Q: A histidine at the start of a helix, with an arginine just beyond it, marks the site on this target, a DUF2268 domain-containing protein from Paracoccaceae. The binder is an 89-residue minibinder.

Target: MTWHLHFLNARGQLDRWRPAVEEGVEKVRRRCARVVEALPAADFVVRAEPGGAIPEIGHVGQSPAPGVIFLTLDPTNPALVTHMGAAFERMVAHEVHHALRWEGPGYGDSLGEALVSEGLAGQFVRLLFQSPPEPWERSTPNAALREAAGRARTQWDATDYGHARWFYGRGELGRWTGYALGYRLVGLWLSERPGRSAADAAHEPAASFRPLLDRLAALGC

Starting binder: MKPLTPEEIEEIKRRIFFLMLLLGGLPLEEIEEKFSKIMAEVNRAAREGKLEEDDDVYNLLKRLIKEFFPGLSVQVAHILARYVIEAKR

In silico complex, binder last:
Amino acid sequence: MTWHLHFLNARGQLDRWRPAVEEGVEKVRRRCARVVEALPAADFVVRAEPGGAIPEIGHVGQSPAPGVIFLTLDPTNPALVTHMGAAFERMVAHEVHHALRWEGPGYGDSLGEALVSEGLAGQFVRLLFQSPPEPWERSTPNAALREAAGRARTQWDATDYGHARWFYGRGELGRWTGYALGYRLVGLWLSERPGRSAADAAHEPAASFRPLLDRLAALGC
Amino acid sequence: MKPLTPEEIEEIKRRIFFLMLLLGGLPLEEIEEKFSKIMAEVNRAAREGKLEEDDDVYNLLKRLIKEFFPGLSVQVAHILARYVIEAKR
């Protein structure tokens, strides 16, 4: 399977960043090849969008369909200058895992599916880079995580769970709660299965992870 | 939220339409027609006072994307919802 980069660069806003994108994607491809039996087919669409990225790092990825990964850079954000190395590589790897999952169950539309899709992507980054959790994966204290796990038990299959409240802090849950819960849920699942990894679990149904919520709901301080 | 103005709809279209065209696998005219119907439903919900929180927009667009573009990821609905919310700030 071949990875193709497509730069939406008619106004030249990506000229400065093209070498870093090409190098970063190629580094991720090489890392993935060590742990993934077959790389997913991928068209990477690279675009510039002022204000269109995560403010803290200046870029964001999306995997909105099979074989398609969007890499959005905010060329007006000064954080971009210092985040086009390892942070960019980790973001690309996160999106590659979503692309792997598209070859099986996909991202899904329920709360449980979103938690597992994001949690597996985060644990895949950890597998590839031996990196600590990202800020969004370590954002939630244990007390709030226990409460969120309890809510997730009752809302697991809901499709109207409120994505903004779970992931973006636009409600009663703290910012990034769903990323943190998913990361811990998948991490616990993997810790009990030493022969498995986020790479070979890319197609695992979300339902397989649900029983571990009881463990997270019982977390000690 | 107040209904979207024609100018706000055009801005949302500009931000999302390449993604929808690339992923839709449909003729341009069909994508334009479906996008217009989705925006009309958003404005109907706004006029009916049903879009009071961000998640009202997310849940509505998740349903509408599933209805009009059933092959597309829920992530497309999340992106469109963000663009709708941002157009009103």

What kind of evidence do we have?

A: All structures and binding outcomes here come from computation, not experiment. Every substitution is in the binder, and each trial is compared with the current lead, initially the starting design.

Q: Trial 1 changes Phe18 to Lys and Lys62 to Leu. Phe18, in helix 2, rests against target Leu8, while Lys62, in helix 4, hydrogen-bonds to the backbone of target Asp109 and Thr159. What happens?

A: Predicted binding is far weaker, and the binder cannot be placed reliably. Leucine cannot make those side-chain hydrogen bonds, and lysine puts a charge at a greasy contact. Either could be responsible.

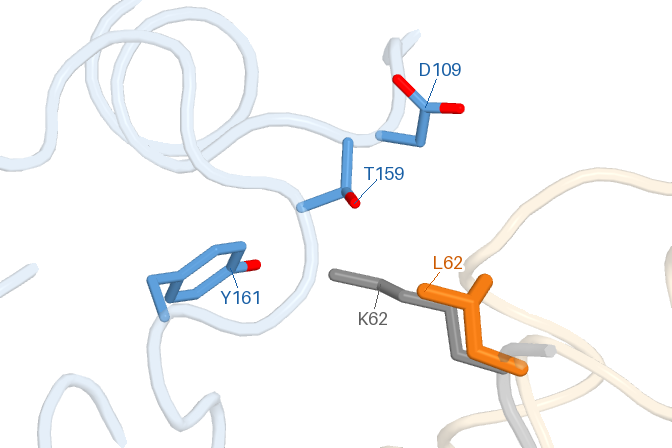
Lys62 to Leu near target Asp109, Thr159 and Tyr161, with the old side chain gray, the new one orange and target residues blue. The close-ups each come from a single predicted structure, whose polar contacts are dashed; the text follows the consensus of the predictions, so the two can differ.

Q: Trial 2 changes Asp55 to Gln and Gln75 to Trp. Asp55, in helix 4, hydrogen-bonds to the backbone of target His163, Ala164 and Arg165 and forms a salt bridge with that arginine. Gln75, in helix 5, bonds to target Ser63's backbone and touches Tyr107.

A: The pair is expected to reduce affinity sharply, and no dependable binding position emerges. Aspartate suits the exposed backbone NH groups at a helix's start, so longer, neutral glutamine probably fits poorly. Tryptophan's bulk may also interfere.

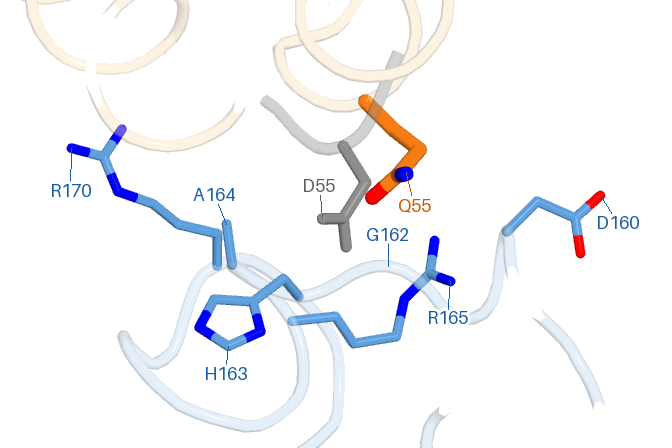
Asp55 to Gln beside target Gly162, His163, Ala164 and Arg165.

Q: Trial 3 takes Asp55 to Ser and its neighbor Asp54, which pairs with target Arg170, to Leu. How does that fare?

A: Predicted binding is much weaker, again without a trustworthy arrangement. Serine can cap a helix, but neither replacement offers a negative charge to the target's arginines, which is the likely problem.

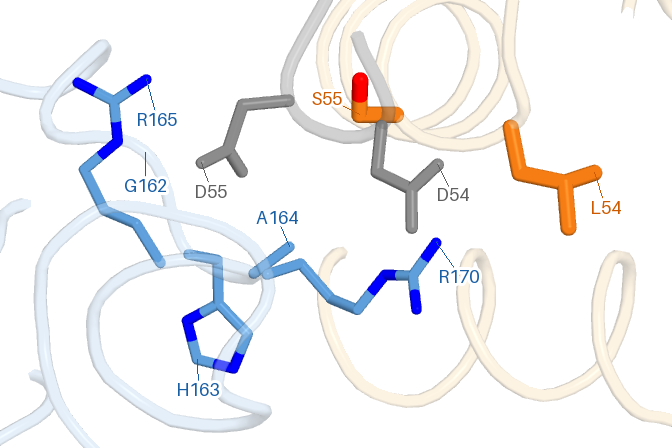
Asp55 to Ser and Asp54 to Leu, overlaid on the earlier design's pose, near target His163, Arg165 and Arg170.

Q: Trial 4 changes Tyr58 to Gln and Tyr83 to Phe. Tyr58, in helix 4, lies against target His163, Ala164 and Tyr168. Tyr83, in helix 5, hydrogen-bonds to target Arg47.

A: These are expected to reduce affinity. Gln58 reaches only target His163, and Phe83, lacking the hydroxyl, keeps no lasting contact. Lost ring packing and the lost bond may both contribute.

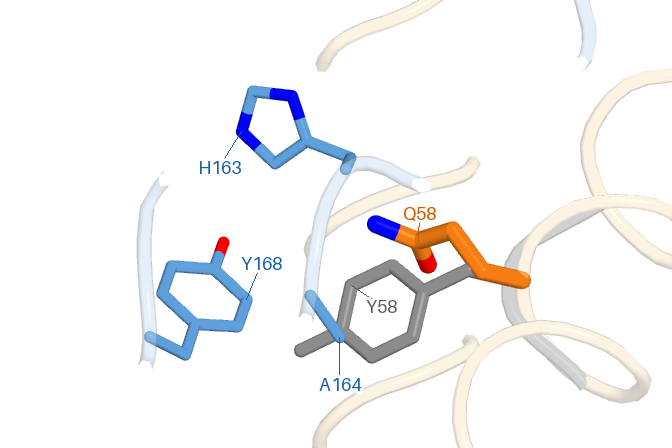
Tyr58 to Gln beside target His163, Ala164 and Tyr168.

Q: Trial 5 changes Ile16 to Gly and Leu72 to Phe. Both sit in loops, and neither consistently touches the target.

A: Predicted binding is stronger, making this the current lead. Phe72 settles against target Ala65, and Gly16 grazes target Arg47. The packing also shifts: binder Met20 gains target Pro64 and Phe70, and binder Val76 gains Pro64, while binder Leu19 and Leu23 leave that proline and Phe18 leaves target Leu8. The larger ring and flexible glycine may together allow a closer fit.

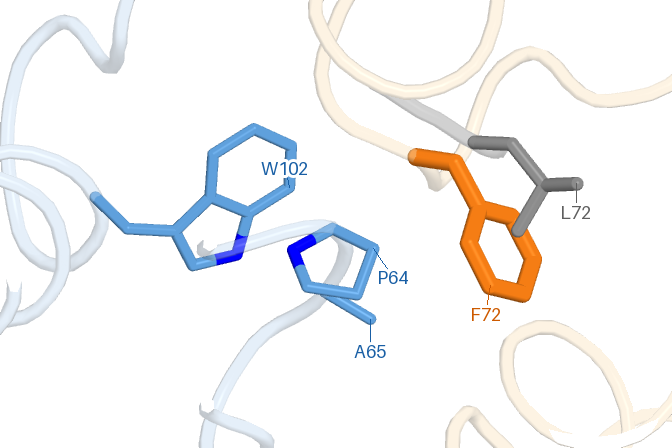
Leu72 to Phe near target Pro64, Ala65 and Trp102.

Q: Trial 6 changes Met20 to Leu and Tyr58 to Val. Met20, in helix 2, has those new contacts, and Tyr58 still covers target His163, Ala164 and Tyr168.

A: Weaker binding is predicted. Leu20 has no persistent partner, Val58 only brushes target His163 and Ala164, and binder Phe72 loses target Ala65. Both branched replacements probably lack the necessary reach. As in trial 4, a smaller residue at 58 misses target Tyr168.

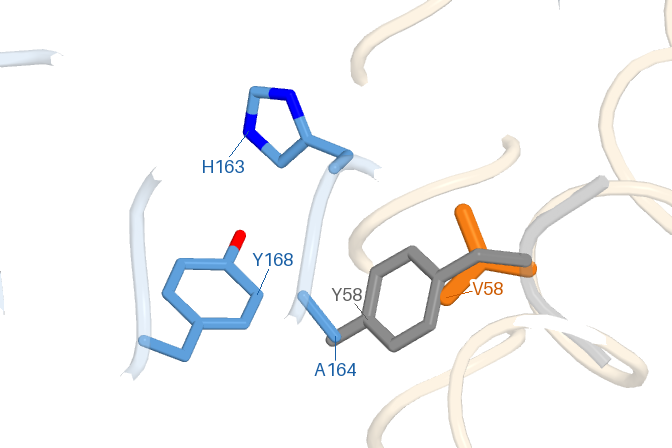
Tyr58 to Val facing target His163, Ala164 and Tyr168.

Q: Trial 7 changes Lys66 to Glu and Ser73 to Val. Lys66, in helix 4, forms a salt bridge with target Asp109. Ser73, in a loop, touches target Pro64 and Trp102 and shares a backbone hydrogen bond with the proline.

A: Expected affinity falls steeply. Glu66 loses the bridge and probably repels the aspartate. Val73 keeps both neighbors but not the backbone bond, perhaps because its branching disturbs the loop. Binder Met20 and Phe72 lose their contacts too.

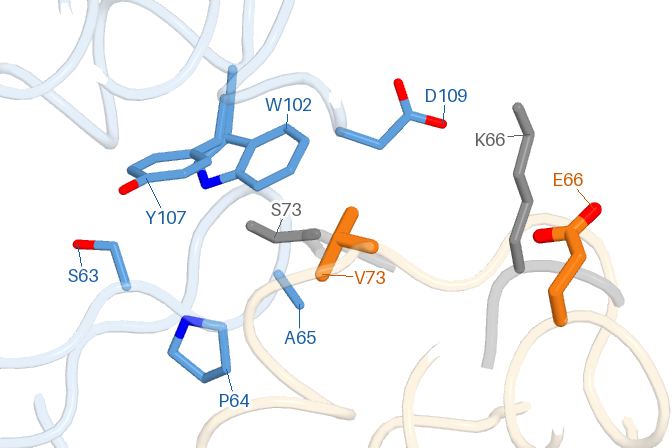
Ser73 to Val and Lys66 to Glu near target Pro64, Trp102 and Asp109.

Q: Trial 8 changes Glu53, a loop residue paired with target Arg165, to Asp. It also changes Gln75, still meeting target Ser63 and Tyr107, to Met.

A: This combination is expected to reduce affinity. Shorter Asp53 hardly reaches the arginine, and binder Asp54 loses its packing against target Arg170. Met75 touches target Ser63, Pro64, His98 and Tyr107 but gives up the hydrogen bond. The extra packing seems not to repay the lost polar interactions.

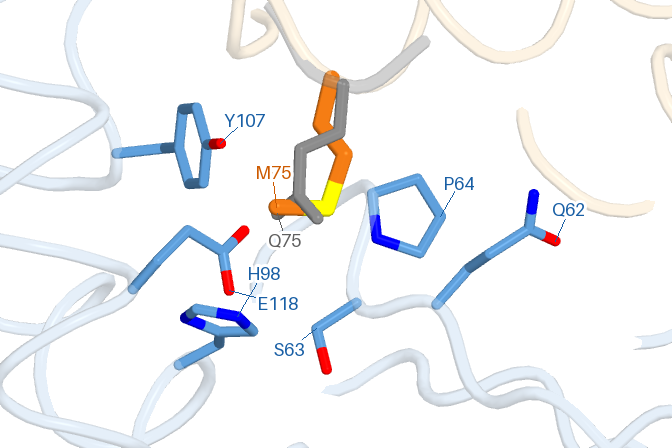
Gln75 to Met among target Ser63, Pro64, His98 and Tyr107.

Q: Trial 9 starts from the same residues and contacts, taking Glu53 to Leu and Gln75 to His. What follows?

A: Predicted binding is far weaker. Leu53 no longer engages the target, and His75 retains only target Tyr107. Together with trial 8, this suggests that position 53 needs both charge and length, although position 75 changes each time.

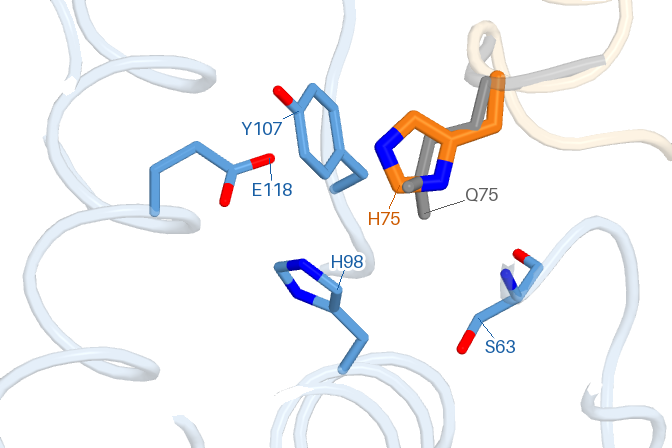
Gln75 to His near target Ser63, His98, Tyr107 and Glu118.

Q: Trial 10 changes Leu23 to Phe and Leu26 to Val. Leu23, in helix 2, touches target Val68 and Phe70. Leu26, in a loop, has no regular target contact.

A: The pair is expected to enhance affinity, and both join the current lead. Phe23 lies against target Val45 and Phe70, while Val26 stays clear. An aromatic ring plausibly covers these hydrophobic strand residues better, though its effect is not isolated. The gain comes despite binder Gln75 losing its bond to target Ser63.

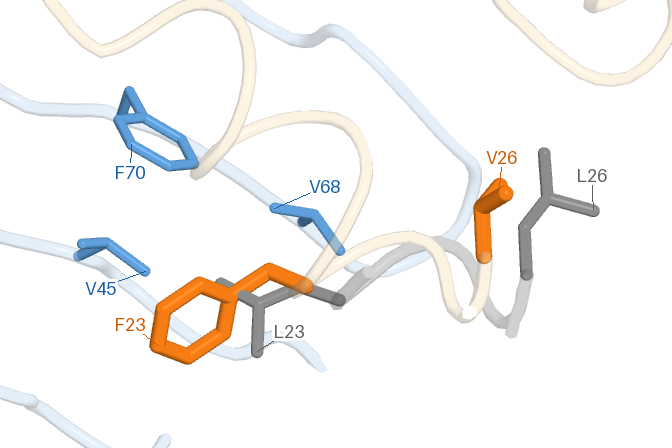
Leu23 to Phe and Leu26 to Val, with target Val45, Val68 and Phe70.

Q: Trial 11 changes Ser73 to Gly and Gln75 to Asn. Ser73 still meets target Pro64 and Trp102, and Gln75 now touches only target Tyr107.

A: Predicted binding is weaker. Gly73 preserves the backbone bond to target Pro64 but loses the packing there and on Trp102. Asn75 trades target Tyr107 for a bond to Ser63's backbone. Lost packing or a floppier loop could account for the decline.

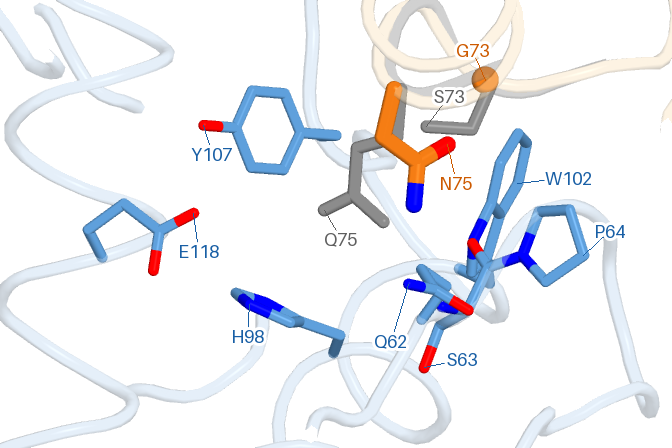
Ser73 to Gly and Gln75 to Asn near target Ser63, Pro64, Trp102 and Tyr107.

Q: Trial 12 changes Phe23, against target Val45 and Phe70, to Val, and Val76, in helix 5 against target Pro64, to Tyr.

A: A large reduction in affinity is expected. Val23 reaches only target Val68. Tyr76 still touches the proline, but binder Met20 loses it, Ser73 loses its backbone bond, and Phe72 leaves target Ala65. Tyrosine may crowd this region while valine underfills the strand patch.

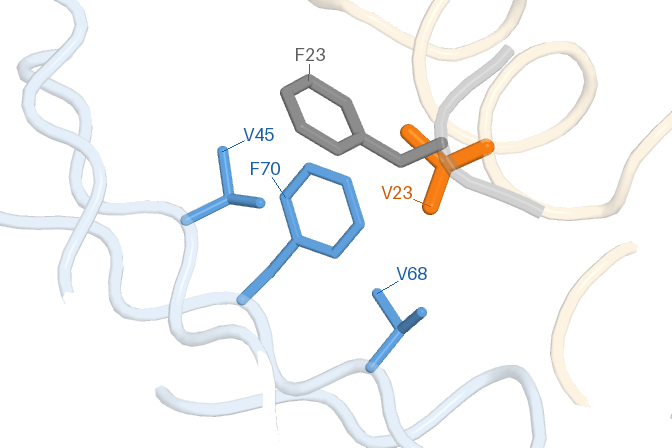
Phe23 to Val beside target Val45, Val68 and Phe70.

Q: Trial 13 changes Lys66, the partner of target Asp109, to Leu. It also changes His78, in helix 5, to Gly. That histidine touches and hydrogen-bonds to target His163.

A: Predicted binding is much weaker, and the binder's placement becomes uncertain. The salt bridge is impossible, as in trial 7, while glycine removes a ring and may destabilize the helix. Their separate costs are unknown.

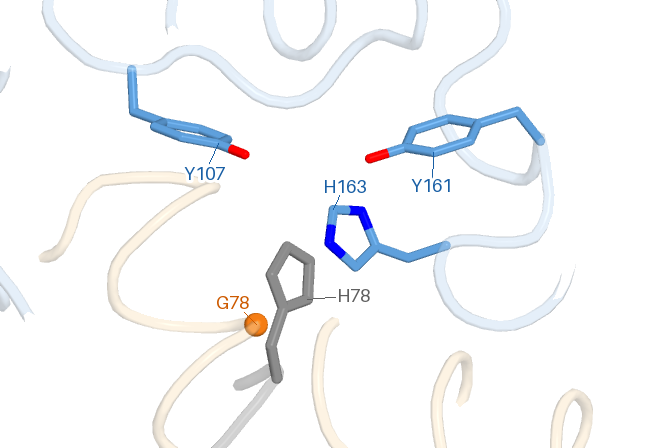
His78 to Gly, overlaid on the earlier design's pose, near target Tyr107, Tyr161 and His163.

Q: Trial 14 changes Ile79 to Val and Arg82 to Asp, both in helix 5. Ile79 rests on target Gln62, and Arg82 skims target Gly52 and Gln62.

A: Stronger binding is predicted, and this becomes the current lead. Val79 keeps the glutamine contact, while Asp82 forms a salt bridge with target Arg170. Reversing the charge near that arginine is the likeliest explanation, though valine may contribute. Binder Lys62 gains packing on target Thr159, and His78 loses its hydrogen bond.

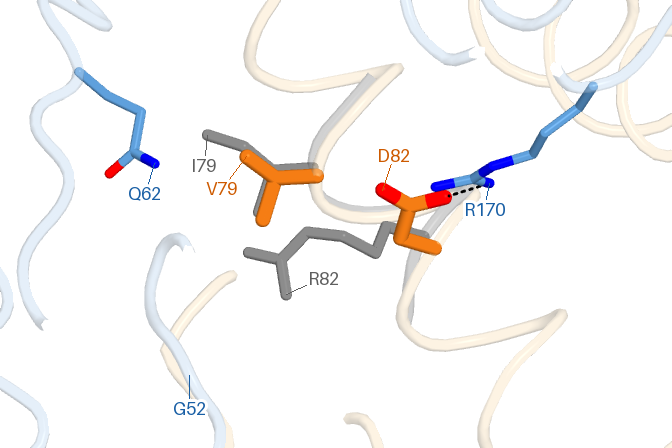
Ile79 to Val and Arg82 to Asp near target Gly52, Gln62 and Arg170.

Q: Trial 15 changes Gln75, touching target Tyr107, to Asn, and His78, against target His163, to Phe.

A: Predicted binding is essentially unchanged, so the current lead stays. Both replacements keep those partners, while binder Tyr58 gains a bond to target Arg170 and Phe72 gains target Pro64, without evident benefit. A ring may suffice at 78. Asn75 appears tolerated here, hinting that Gly73 was the costlier part of trial 11.

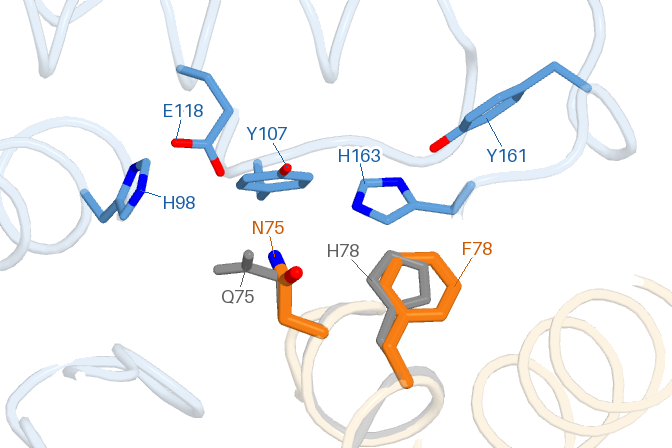
Gln75 to Asn and His78 to Phe near target Tyr107, Tyr161 and His163.

Q: Which design comes out best overall?

A: The one from trial 14, carrying Gly16, Phe23, Val26, Phe72, Val79 and Asp82. Its interface is modelled with confidence, and its predicted binding is far stronger than the starting design's.

Final binder: MKPLTPEEIEEIKRRGFFLMLLFGGVPLEEIEEKFSKIMAEVNRAAREGKLEEDDDVYNLLKRLIKEFFPGFSVQVAHVLADYVIEAKR

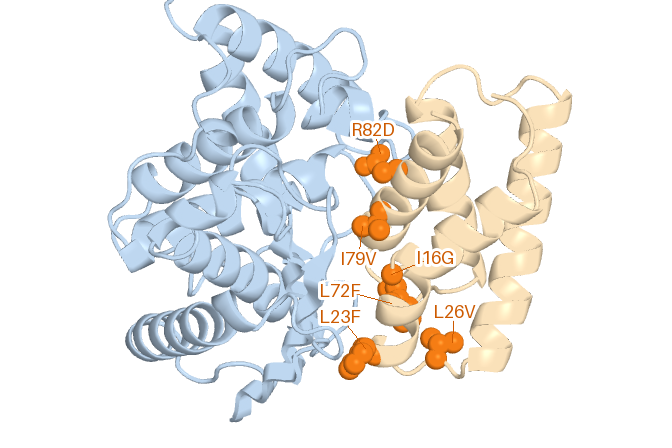
The whole final complex, with the target pale blue, the binder pale orange and side chains that differ from the start as orange spheres.

Q: What does this target want from a binder?

A: Substitutions come in pairs, so individual preferences are inferences. The predictions favor acidic binder residues facing the target's arginines: Glu53 and Asp55 at Arg165, with Asp55 also capping that helix, and Asp54 and Asp82 at Arg170. They favor binder Lys62 and Lys66 by target Asp109, and Tyr83's hydroxyl at target Arg47.

For packing, they favor rings at binder positions 58 and 78 against target His163, Met20 and Phe23 over target Phe70, and Phe72 at target Ala65. Beside target Pro64, compact binder Ser73 and Val76 are preferred.

They disfavor removing or reversing those paired charges, shrinking binder positions 23, 53 or 58, and putting bulky aromatics at 75 or 76.